# Substitutions in a nanobody against an Acinetobacter BLUF protein

The surface that the nanobody covered on its target, a BLUF domain-containing protein from Acinetobacter, consisted of a helix, neighboring loops and the end of the chain. All structures and binding effects described here were computed, not measured.

Target sequence: MMFQLCYVSTSASSENEILMDLRDILGEARDFNVQHDITGVLYFADKYFFQCLEGDEDAIKILYEKLKNDKRHYELRNFQPKTIQTAHFSKWAMKYVNRSGDVHDYFKSLGLDGFQPYELKDEEIDHFLVKLYELNADQV

Starting nanobody: QVQLVESGGGLVQAGGSLRLSCAASGSIFSNADVGWYRQAPGKQRELVAAITSDGSADYADSVKGRFTLSRDNAKNTVYLQMNSLKPEDTAVYYCNVIANHEYWGQGTQVTVSS

This is the structural model for those sequences.
């Protein structure tokens, strides 16, 4: 049995710093997640983060407390945590996805004007995770 | 898998210029963020410059105004133009691509003599 925690947040980085900060965030997340058998996905667009973390409950709760104290983002709001049988993102310590037309279209199908993760409802999370899983930025 | 090949390094006198290239297998650059890192002997690797898929670029303070990052998606290549080089710029320079996974090149040596 695995724990799944999804949350949204807002980037605190200035426009001139966001690319450097994002690369630091991703490196730190991937390193930590490999060491603790955590997998997940990070989506970033329009100053907003959406993240899904999957793995051991105690490890994820410890990580989430560190994320709450990370000054590179703010206004963290988590969705209802779940117990799941298998990870959606088992291939990645952290799958990274930036701005995608498919995500934009998904939010429009929900009646929202593009990526507005604070407006997602708990029942919409599973479909969004499927969309994020299906995206492939690693072209051969 | 994605393969990254850096080129354009070498020996140059202070005040000179070099142009580094990073070429990728496939068309990964059209949807990926690309960065250049450098590592001098005995130092930690540091991010020097980064460019998004839409062409927005940021630079470390130590290279602003001297280095320019550009992208040629038709050639699947990213360039780092390094002007007004200083001995402190001596390092191995690495190309890095962030997509769903992260990819690194093997590096190219830049040596700036005084």
């Amino acid at each position: 049995m695995m724990f799944q925690l999804c949350y949204v947040s807002t980037s605190a980085s200035s426009e001139n710093e966001i690319l450097m900060d994002l690369r630091d965030i991703l490196g730190e997340a991937r390193d930590f997640n490999v060491q603790h058998d955590i997998t997940g996905v990070l989506y970033f667009a329009d100053k907003y983060f959406f993240q899904c973390l999957e793995g051991d409950e105690d490890a994820i709760k410890i990580l989430y407390e560190k994320l709450k104290n990370d000054k590179r983002h703010y206004e963290l709001r988590n969705f209802q945590p779940k117990t799941i049988q298998t990870a959606h993102f088992s291939k990645w310590a952290m799958k990274y996805v930036n701005r995608s037309g498919d995500v934009h279209d998904y939010f429009k199908s929900l009646g929202l004007d593009g990526f507005q993760p604070y407006e997602l409802k708990d029942e919409e999370i599973d479909h969004f995770l499927v969309k994020l899983y299906e995206l492939n930025a690693d072209q051969v | 898998q994605v393969q990254l090949v850096e080129s354009g390094g070498g020996l140059v006198q202070a005040g000179g210029s070099l142009r580094l290239s990073c070429a990728a297998s496939g068309s990964i650059f059209s949807n990926a963020d690309v960065g250049w890192y450098r590592q001098a002997p005995g130092k930690q690797r540091e991010l020097v410059a980064a460019i998004t898929s839409d062409g927005s670029a940021d630079y470390a303070d130590s290279v602003k105004g001297r280095f320019t990052l550009s992208r040629d998606n038709a050639k699947n290549t990213v360039y780092l133009q390094m002007n007004s080089l200083k001995p402190e710029d001596t390092a191995v320079y690495y190309c890095n691509v962030i997509a769903n996974h992260e990819y690194w090149g093997q590096g190219t040596q830049v040596t700036v003599s005084s």

Numbering runs sequentially along each chain, without an antibody scheme. The target helix offered hydrophobic Leu19, Met20 and Leu26 alongside basic Arg23 and Arg30, and a loop added aromatic Trp92 and Tyr96. The binder's CDR2 lay at the start of the helix, while CDR3 reached across the helix, loop and tail. Each mutant was compared with the baseline, the best design up to that point.

## Thr52Ser and Asp58Asn

With Thr52Ser and Asp58Asn in CDR2, predicted binding was far stronger than at the start. Ser52 rested against target Leu19, as threonine had. Asp58 had only packed against target Asn16 and Leu19, whereas Asn58 packed more widely and hydrogen-bonded to the backbone of Glu15, Ile18 and Leu19. An amide, both donor and acceptor, plausibly suited this exposed backbone, although neither substitution was tested alone. Both were kept.

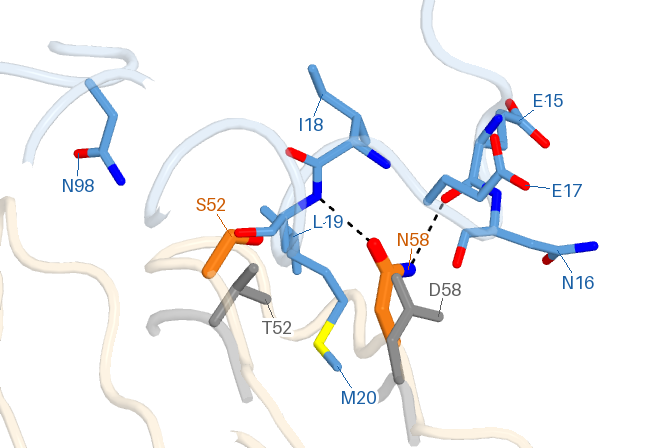
Thr52Ser and Asp58Asn near target Glu15 to Met20, with old side chains gray, new ones orange and target residues blue. Here and below, any dashes link polar atoms that lie close in one sampled model; the text goes by what most predictions agree on, which may be fewer bonds.

## Gly35Lys and Ala99Val

The Gly35Lys and Ala99Val mutant was expected to bind far more weakly than the baseline, and yielded no reliable complex. Gly35 in CDR1 had grazed target Arg23, and the Ala99 backbone in CDR3 had bonded to target Arg30 and Tyr96. Lysine may have crowded and repelled Arg23, but the two effects could not be separated.

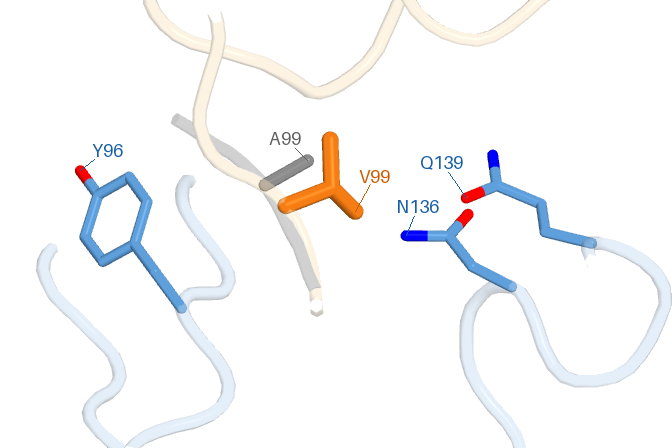
Ala99Val laid onto the baseline pose, near target Tyr96, Asn136 and Gln139.

## Asn100Asp

The computed verdict on Asn100Asp in CDR3 was a gain, and it joined the baseline. Both residues packed against target Trp92 and Lys95. Aspartate exchanged a hydrogen bond to target Gln139 for one from its backbone to Trp92 and also touched Asn136, while the binder's Asn31 backbone bonded to target Asn98. These contacts apparently outweighed the nearby negative charge of target Asp138.

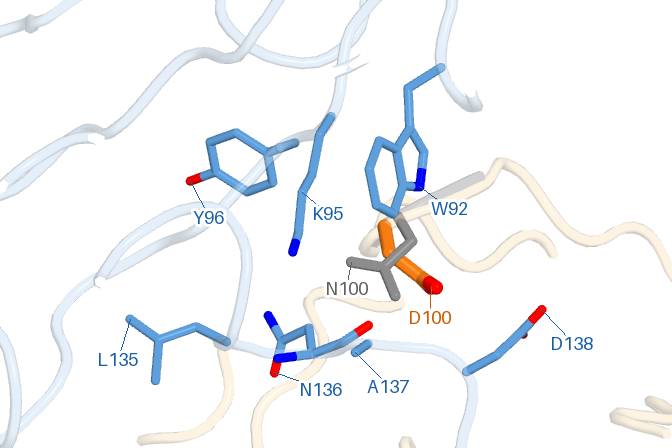
Asn100Asp among target Trp92, Lys95, Asn136 and Asp138.

## Asp100Ala

Carrying Asp100Ala, the nanobody was predicted to bind about as well as the baseline. Alanine still packed against target Trp92 and Lys95, and its backbone bonded to Tyr96 instead of Trp92. The carboxylate therefore seemed dispensable, although Asp100 stayed.

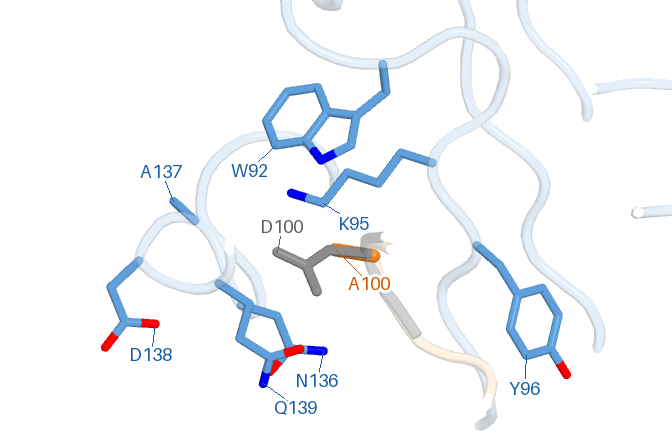
Asp100Ala beside target Trp92, Lys95 and Tyr96.

## Ala57Leu

The modelled effect of Ala57Leu in CDR2 was strongly unfavorable. Alanine had only brushed target Leu19, and the mutant could not be placed with confidence. Despite the hydrophobic neighbor, there may have been no room for leucine.

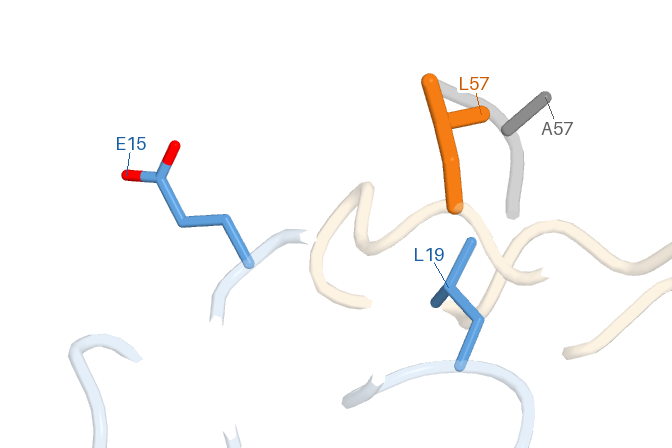
Ala57Leu laid onto the baseline pose, near target Glu15 and Leu19.

## Val97Ala

Val97Ala in CDR3 was predicted to weaken binding. Valine's marginal contact with target Arg23 disappeared, as did the bond from binder Asn31 to target Asn98, although other hydrogen bonds formed. Valine may have mattered mainly in supporting the loop's shape.

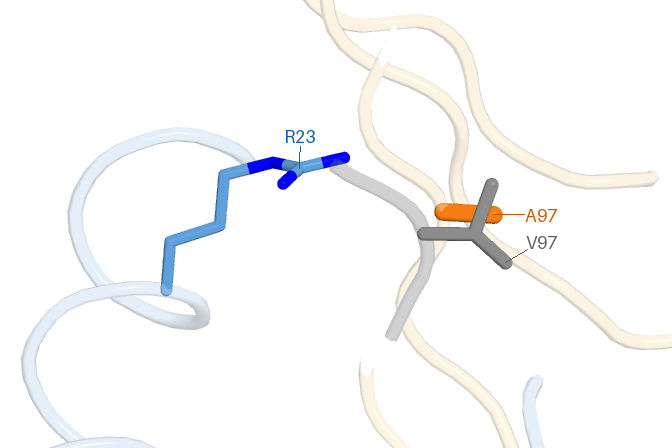
Val97Ala beside target Arg23.

## Ala50Trp

In the Ala50Trp mutant, computed binding was far weaker, and no credible arrangement emerged. This CDR2 alanine had lain just within reach of target Leu19, Met20 and Arg23, so a bulky indole probably collided with the helix.

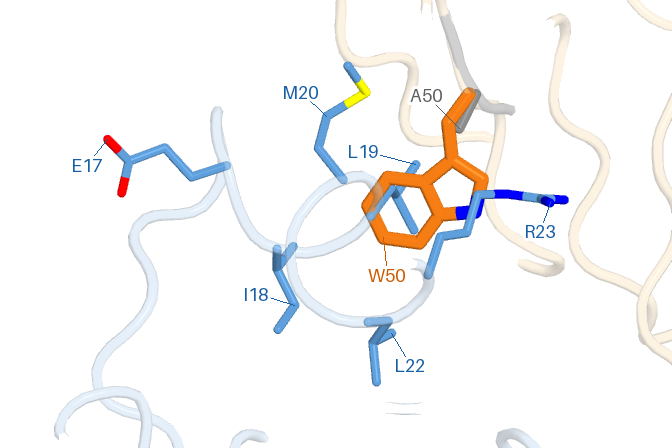
Ala50Trp laid onto the baseline pose, near target Leu19, Met20 and Arg23.

## Asp33His

The Asp33His mutant was expected to bind much less well, and its position on the target was uncertain. Asp33 in CDR1 had bonded through its backbone to target Arg23. Histidine may have been too bulky, or lacked a useful negative charge near that arginine.

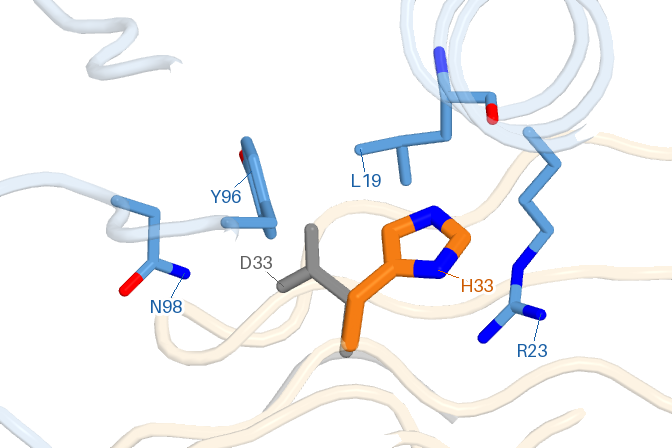
Asp33His laid onto the baseline pose, near target Arg23, Tyr96 and Asn98.

## Asn58Val and Ile98Leu

For Asn58Val with Ile98Leu, the predicted verdict was a large loss. Valine touched target Asn16 and Leu19 but could not make asparagine's hydrogen bonds. In CDR3, Leu98 kept isoleucine's packing against target Arg23, Leu26 and Tyr96. Position 58 thus seemed the likelier cause, though the pair left this unproven.

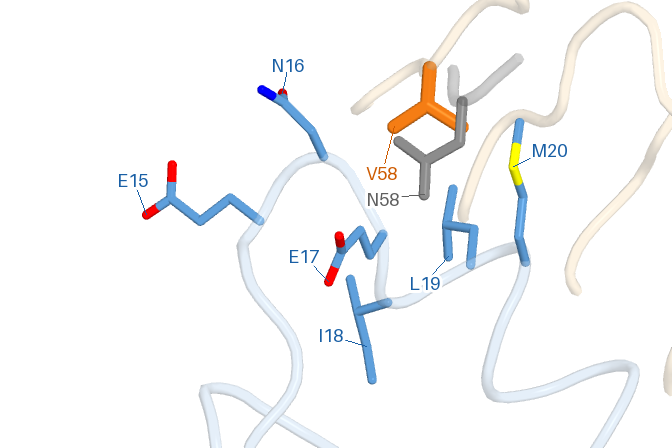
Asn58Val beside target Glu15 to Met20.

## Tyr103Asn

Carrying Tyr103Asn in CDR3, the nanobody was modelled as a weaker binder. Tyrosine had lightly touched target Asp138, while asparagine found no lasting partner. The binder shifted, and its backbone lost hydrogen bonds to target Arg23 and Asn98, suggesting that the ring had helped to position it.

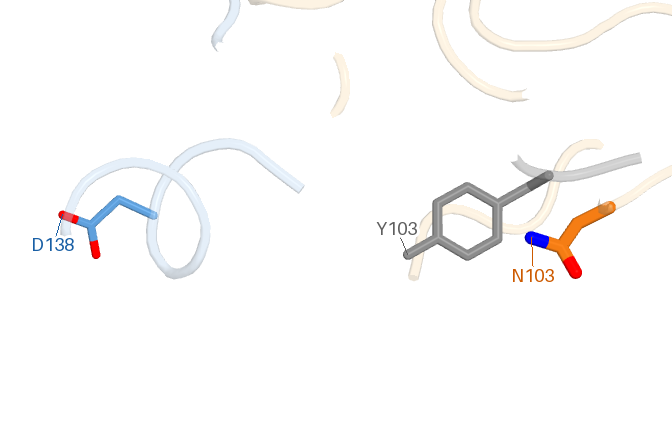
Tyr103Asn beside target Asp138.

## Ala99Leu

The computed effect of Ala99Leu was essentially null, and alanine stayed. The backbone still bonded to target Arg30 and also reached Tyr96. Binder Glu102 gained a salt bridge to target Arg30 as binder His101 lost its bond to target Trp92, perhaps an even trade.

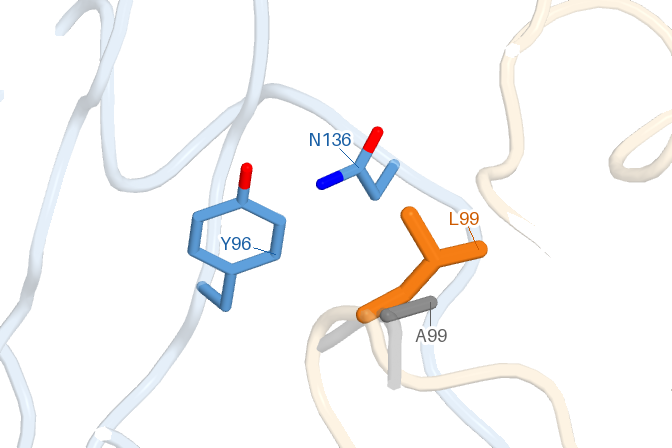
Ala99Leu near target Tyr96 and Asn136.

## Asn58Tyr

Asn58Tyr was predicted to weaken binding. The ring lay against target Leu19 and Met20, but the hydrogen bonds to the target backbone vanished. Aromatic packing apparently could not replace the closely fitted amide.

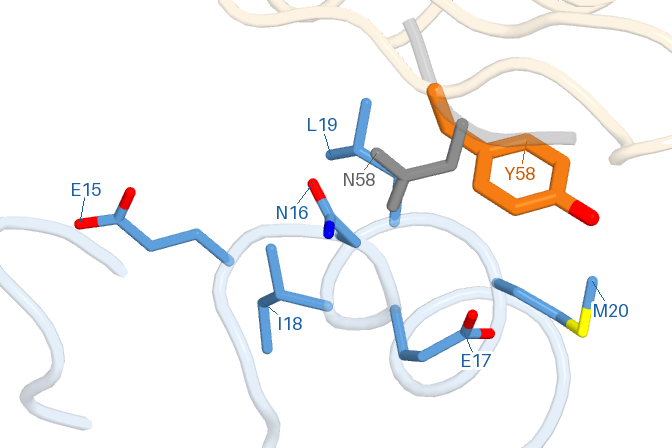
Asn58Tyr beside target Glu15 to Met20.

## Asp33Asn

In the Asp33Asn mutant, predicted binding was far weaker, with no dependable complex. Asparagine is nearly the size of aspartate and could in principle have kept the backbone bond to target Arg23. Taken with the histidine result, this pointed to a need for negative charge.

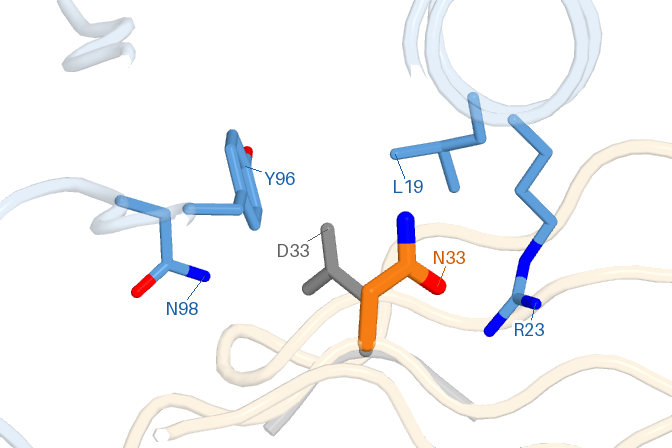
Asp33Asn laid onto the baseline pose, near target Arg23, Tyr96 and Asn98.

## Asp54Glu

The Asp54Glu mutant was expected to bind more strongly, and became the baseline. Asp54 in CDR2 had made no consistent contact, whereas glutamate formed a salt bridge with target Arg99. One extra methylene presumably brought the same charge within reach. The backbones of binder Asp100 and target Tyr96 also gained a hydrogen bond.

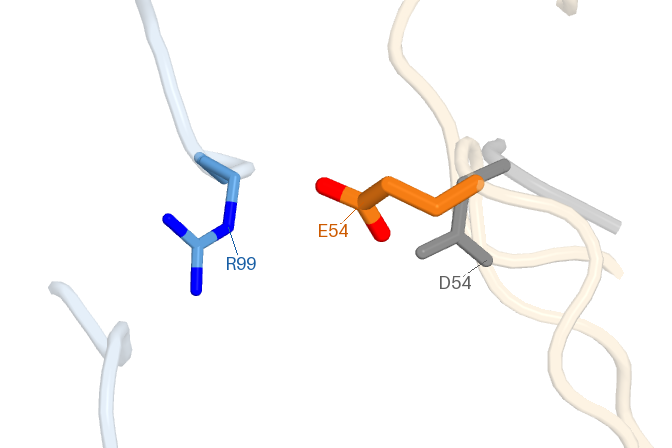
Asp54Glu beside target Arg99.

## Asn58Gln

The computed verdict on Asn58Gln was a large loss. Glutamine kept asparagine's contacts and even added a bond to the backbone of target Met20, so the local contacts did not explain the result. Elsewhere, binder Ile98 lost its packing against target Leu22, and binder Asp100 its bond to target Tyr96. The longer side chain may have nudged the binder out of place.

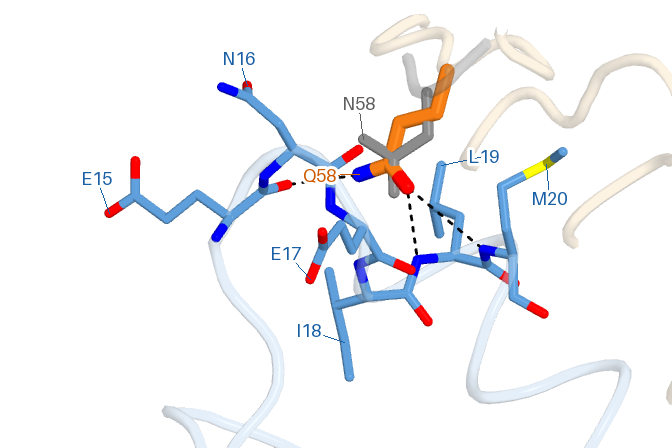
Asn58Gln beside target Glu15 to Met20.

## Asn58Asp and Ala99Ser

Carrying Asn58Asp and Ala99Ser, the nanobody was predicted to be a weaker binder. Asp58 bonded to the backbone of target Ile18 and Leu19 but not Glu15, plausibly because a carboxylate cannot donate to a carbonyl. Ser99 kept alanine's backbone bonds and added hydrogen bonds to target Asn98 and Asn136. Neither substitution's effect was isolated.

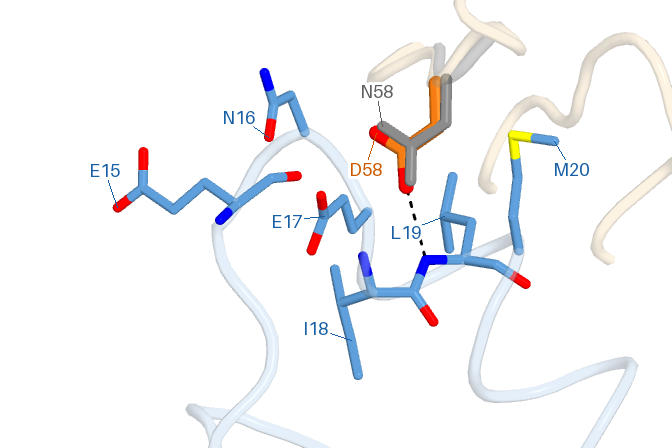
Asn58Asp beside target Glu15 to Met20.

## Gly35Pro and Ala57Asn

The modelled effect of Gly35Pro with Ala57Asn was strongly unfavorable, leaving no trustworthy placement. Glycine had skimmed target Arg23, and alanine target Leu19. Proline may have distorted the binder's strand, or asparagine may have crowded the interface.

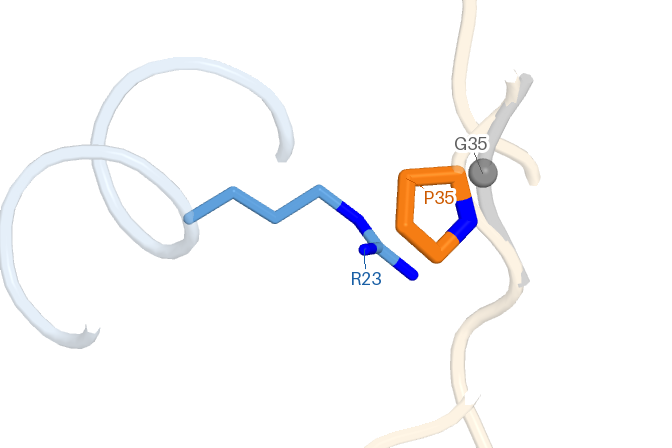
Gly35Pro laid onto the baseline pose, near target Arg23.

## Asn31Arg and Ser52Tyr

Asn31Arg with Ser52Tyr was predicted to weaken binding greatly, and no convincing complex formed. The Asn31 backbone in CDR1 had bonded to target Asn98, and Ser52 had touched target Leu19. Either larger side chain could have obstructed the approach.

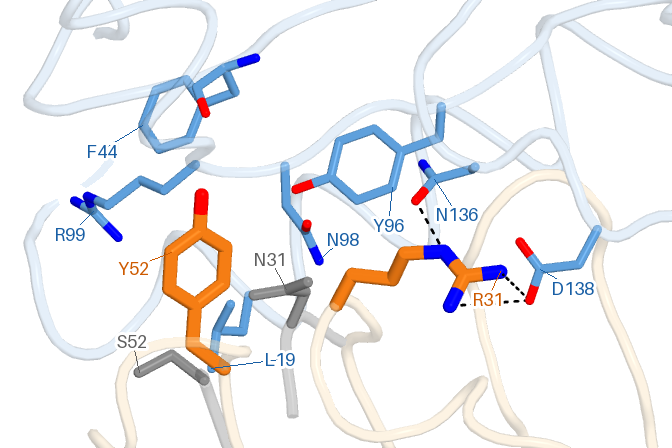
Asn31Arg and Ser52Tyr laid onto the baseline pose, near target Leu19, Tyr96, Asn98 and Arg99.

## The resulting design

The best design carried Thr52Ser, Asp54Glu, Asp58Asn and Asn100Asp. It was predicted to bind far better than the starting nanobody, with moderate confidence in the modelled interface.

Final sequence: QVQLVESGGGLVQAGGSLRLSCAASGSIFSNADVGWYRQAPGKQRELVAAISSEGSANYADSVKGRFTLSRDNAKNTVYLQMNSLKPEDTAVYYCNVIADHEYWGQGTQVTVSS

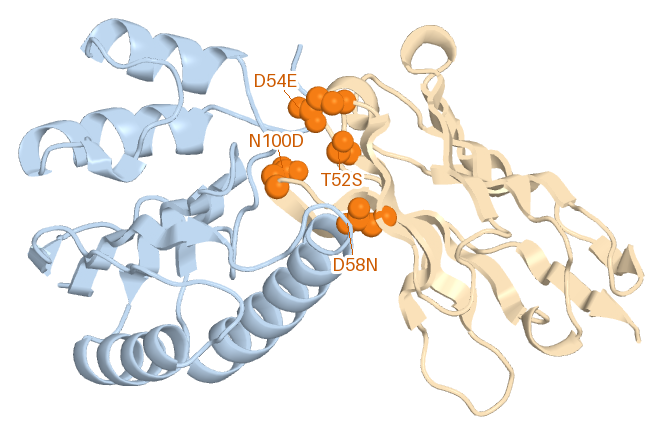
The whole final complex, with the target pale blue, the binder pale orange and the substituted side chains as orange spheres.

## What this target wants from a binder

The predictions favored asparagine at binder position 58, facing the backbone at the start of the target helix, and every mutant that replaced it fared worse. They also favored acids for two target arginines, with Asp33 meeting Arg23 in a salt bridge in the final model and the longer Glu54 reaching Arg99. Binder Leu47 and Ile98 supplied hydrophobic packing on the helix. Positions 99 and 100 bonded through their backbones and tolerated some variation, with aspartate or alanine preferred to asparagine at 100.

The predictions argued against removing the charge at binder position 33, shrinking Val97 or Tyr103, and adding bulk at Ala50 or Ala57. Small residues also seemed safer at 35 and 52, although that evidence came only from paired substitutions.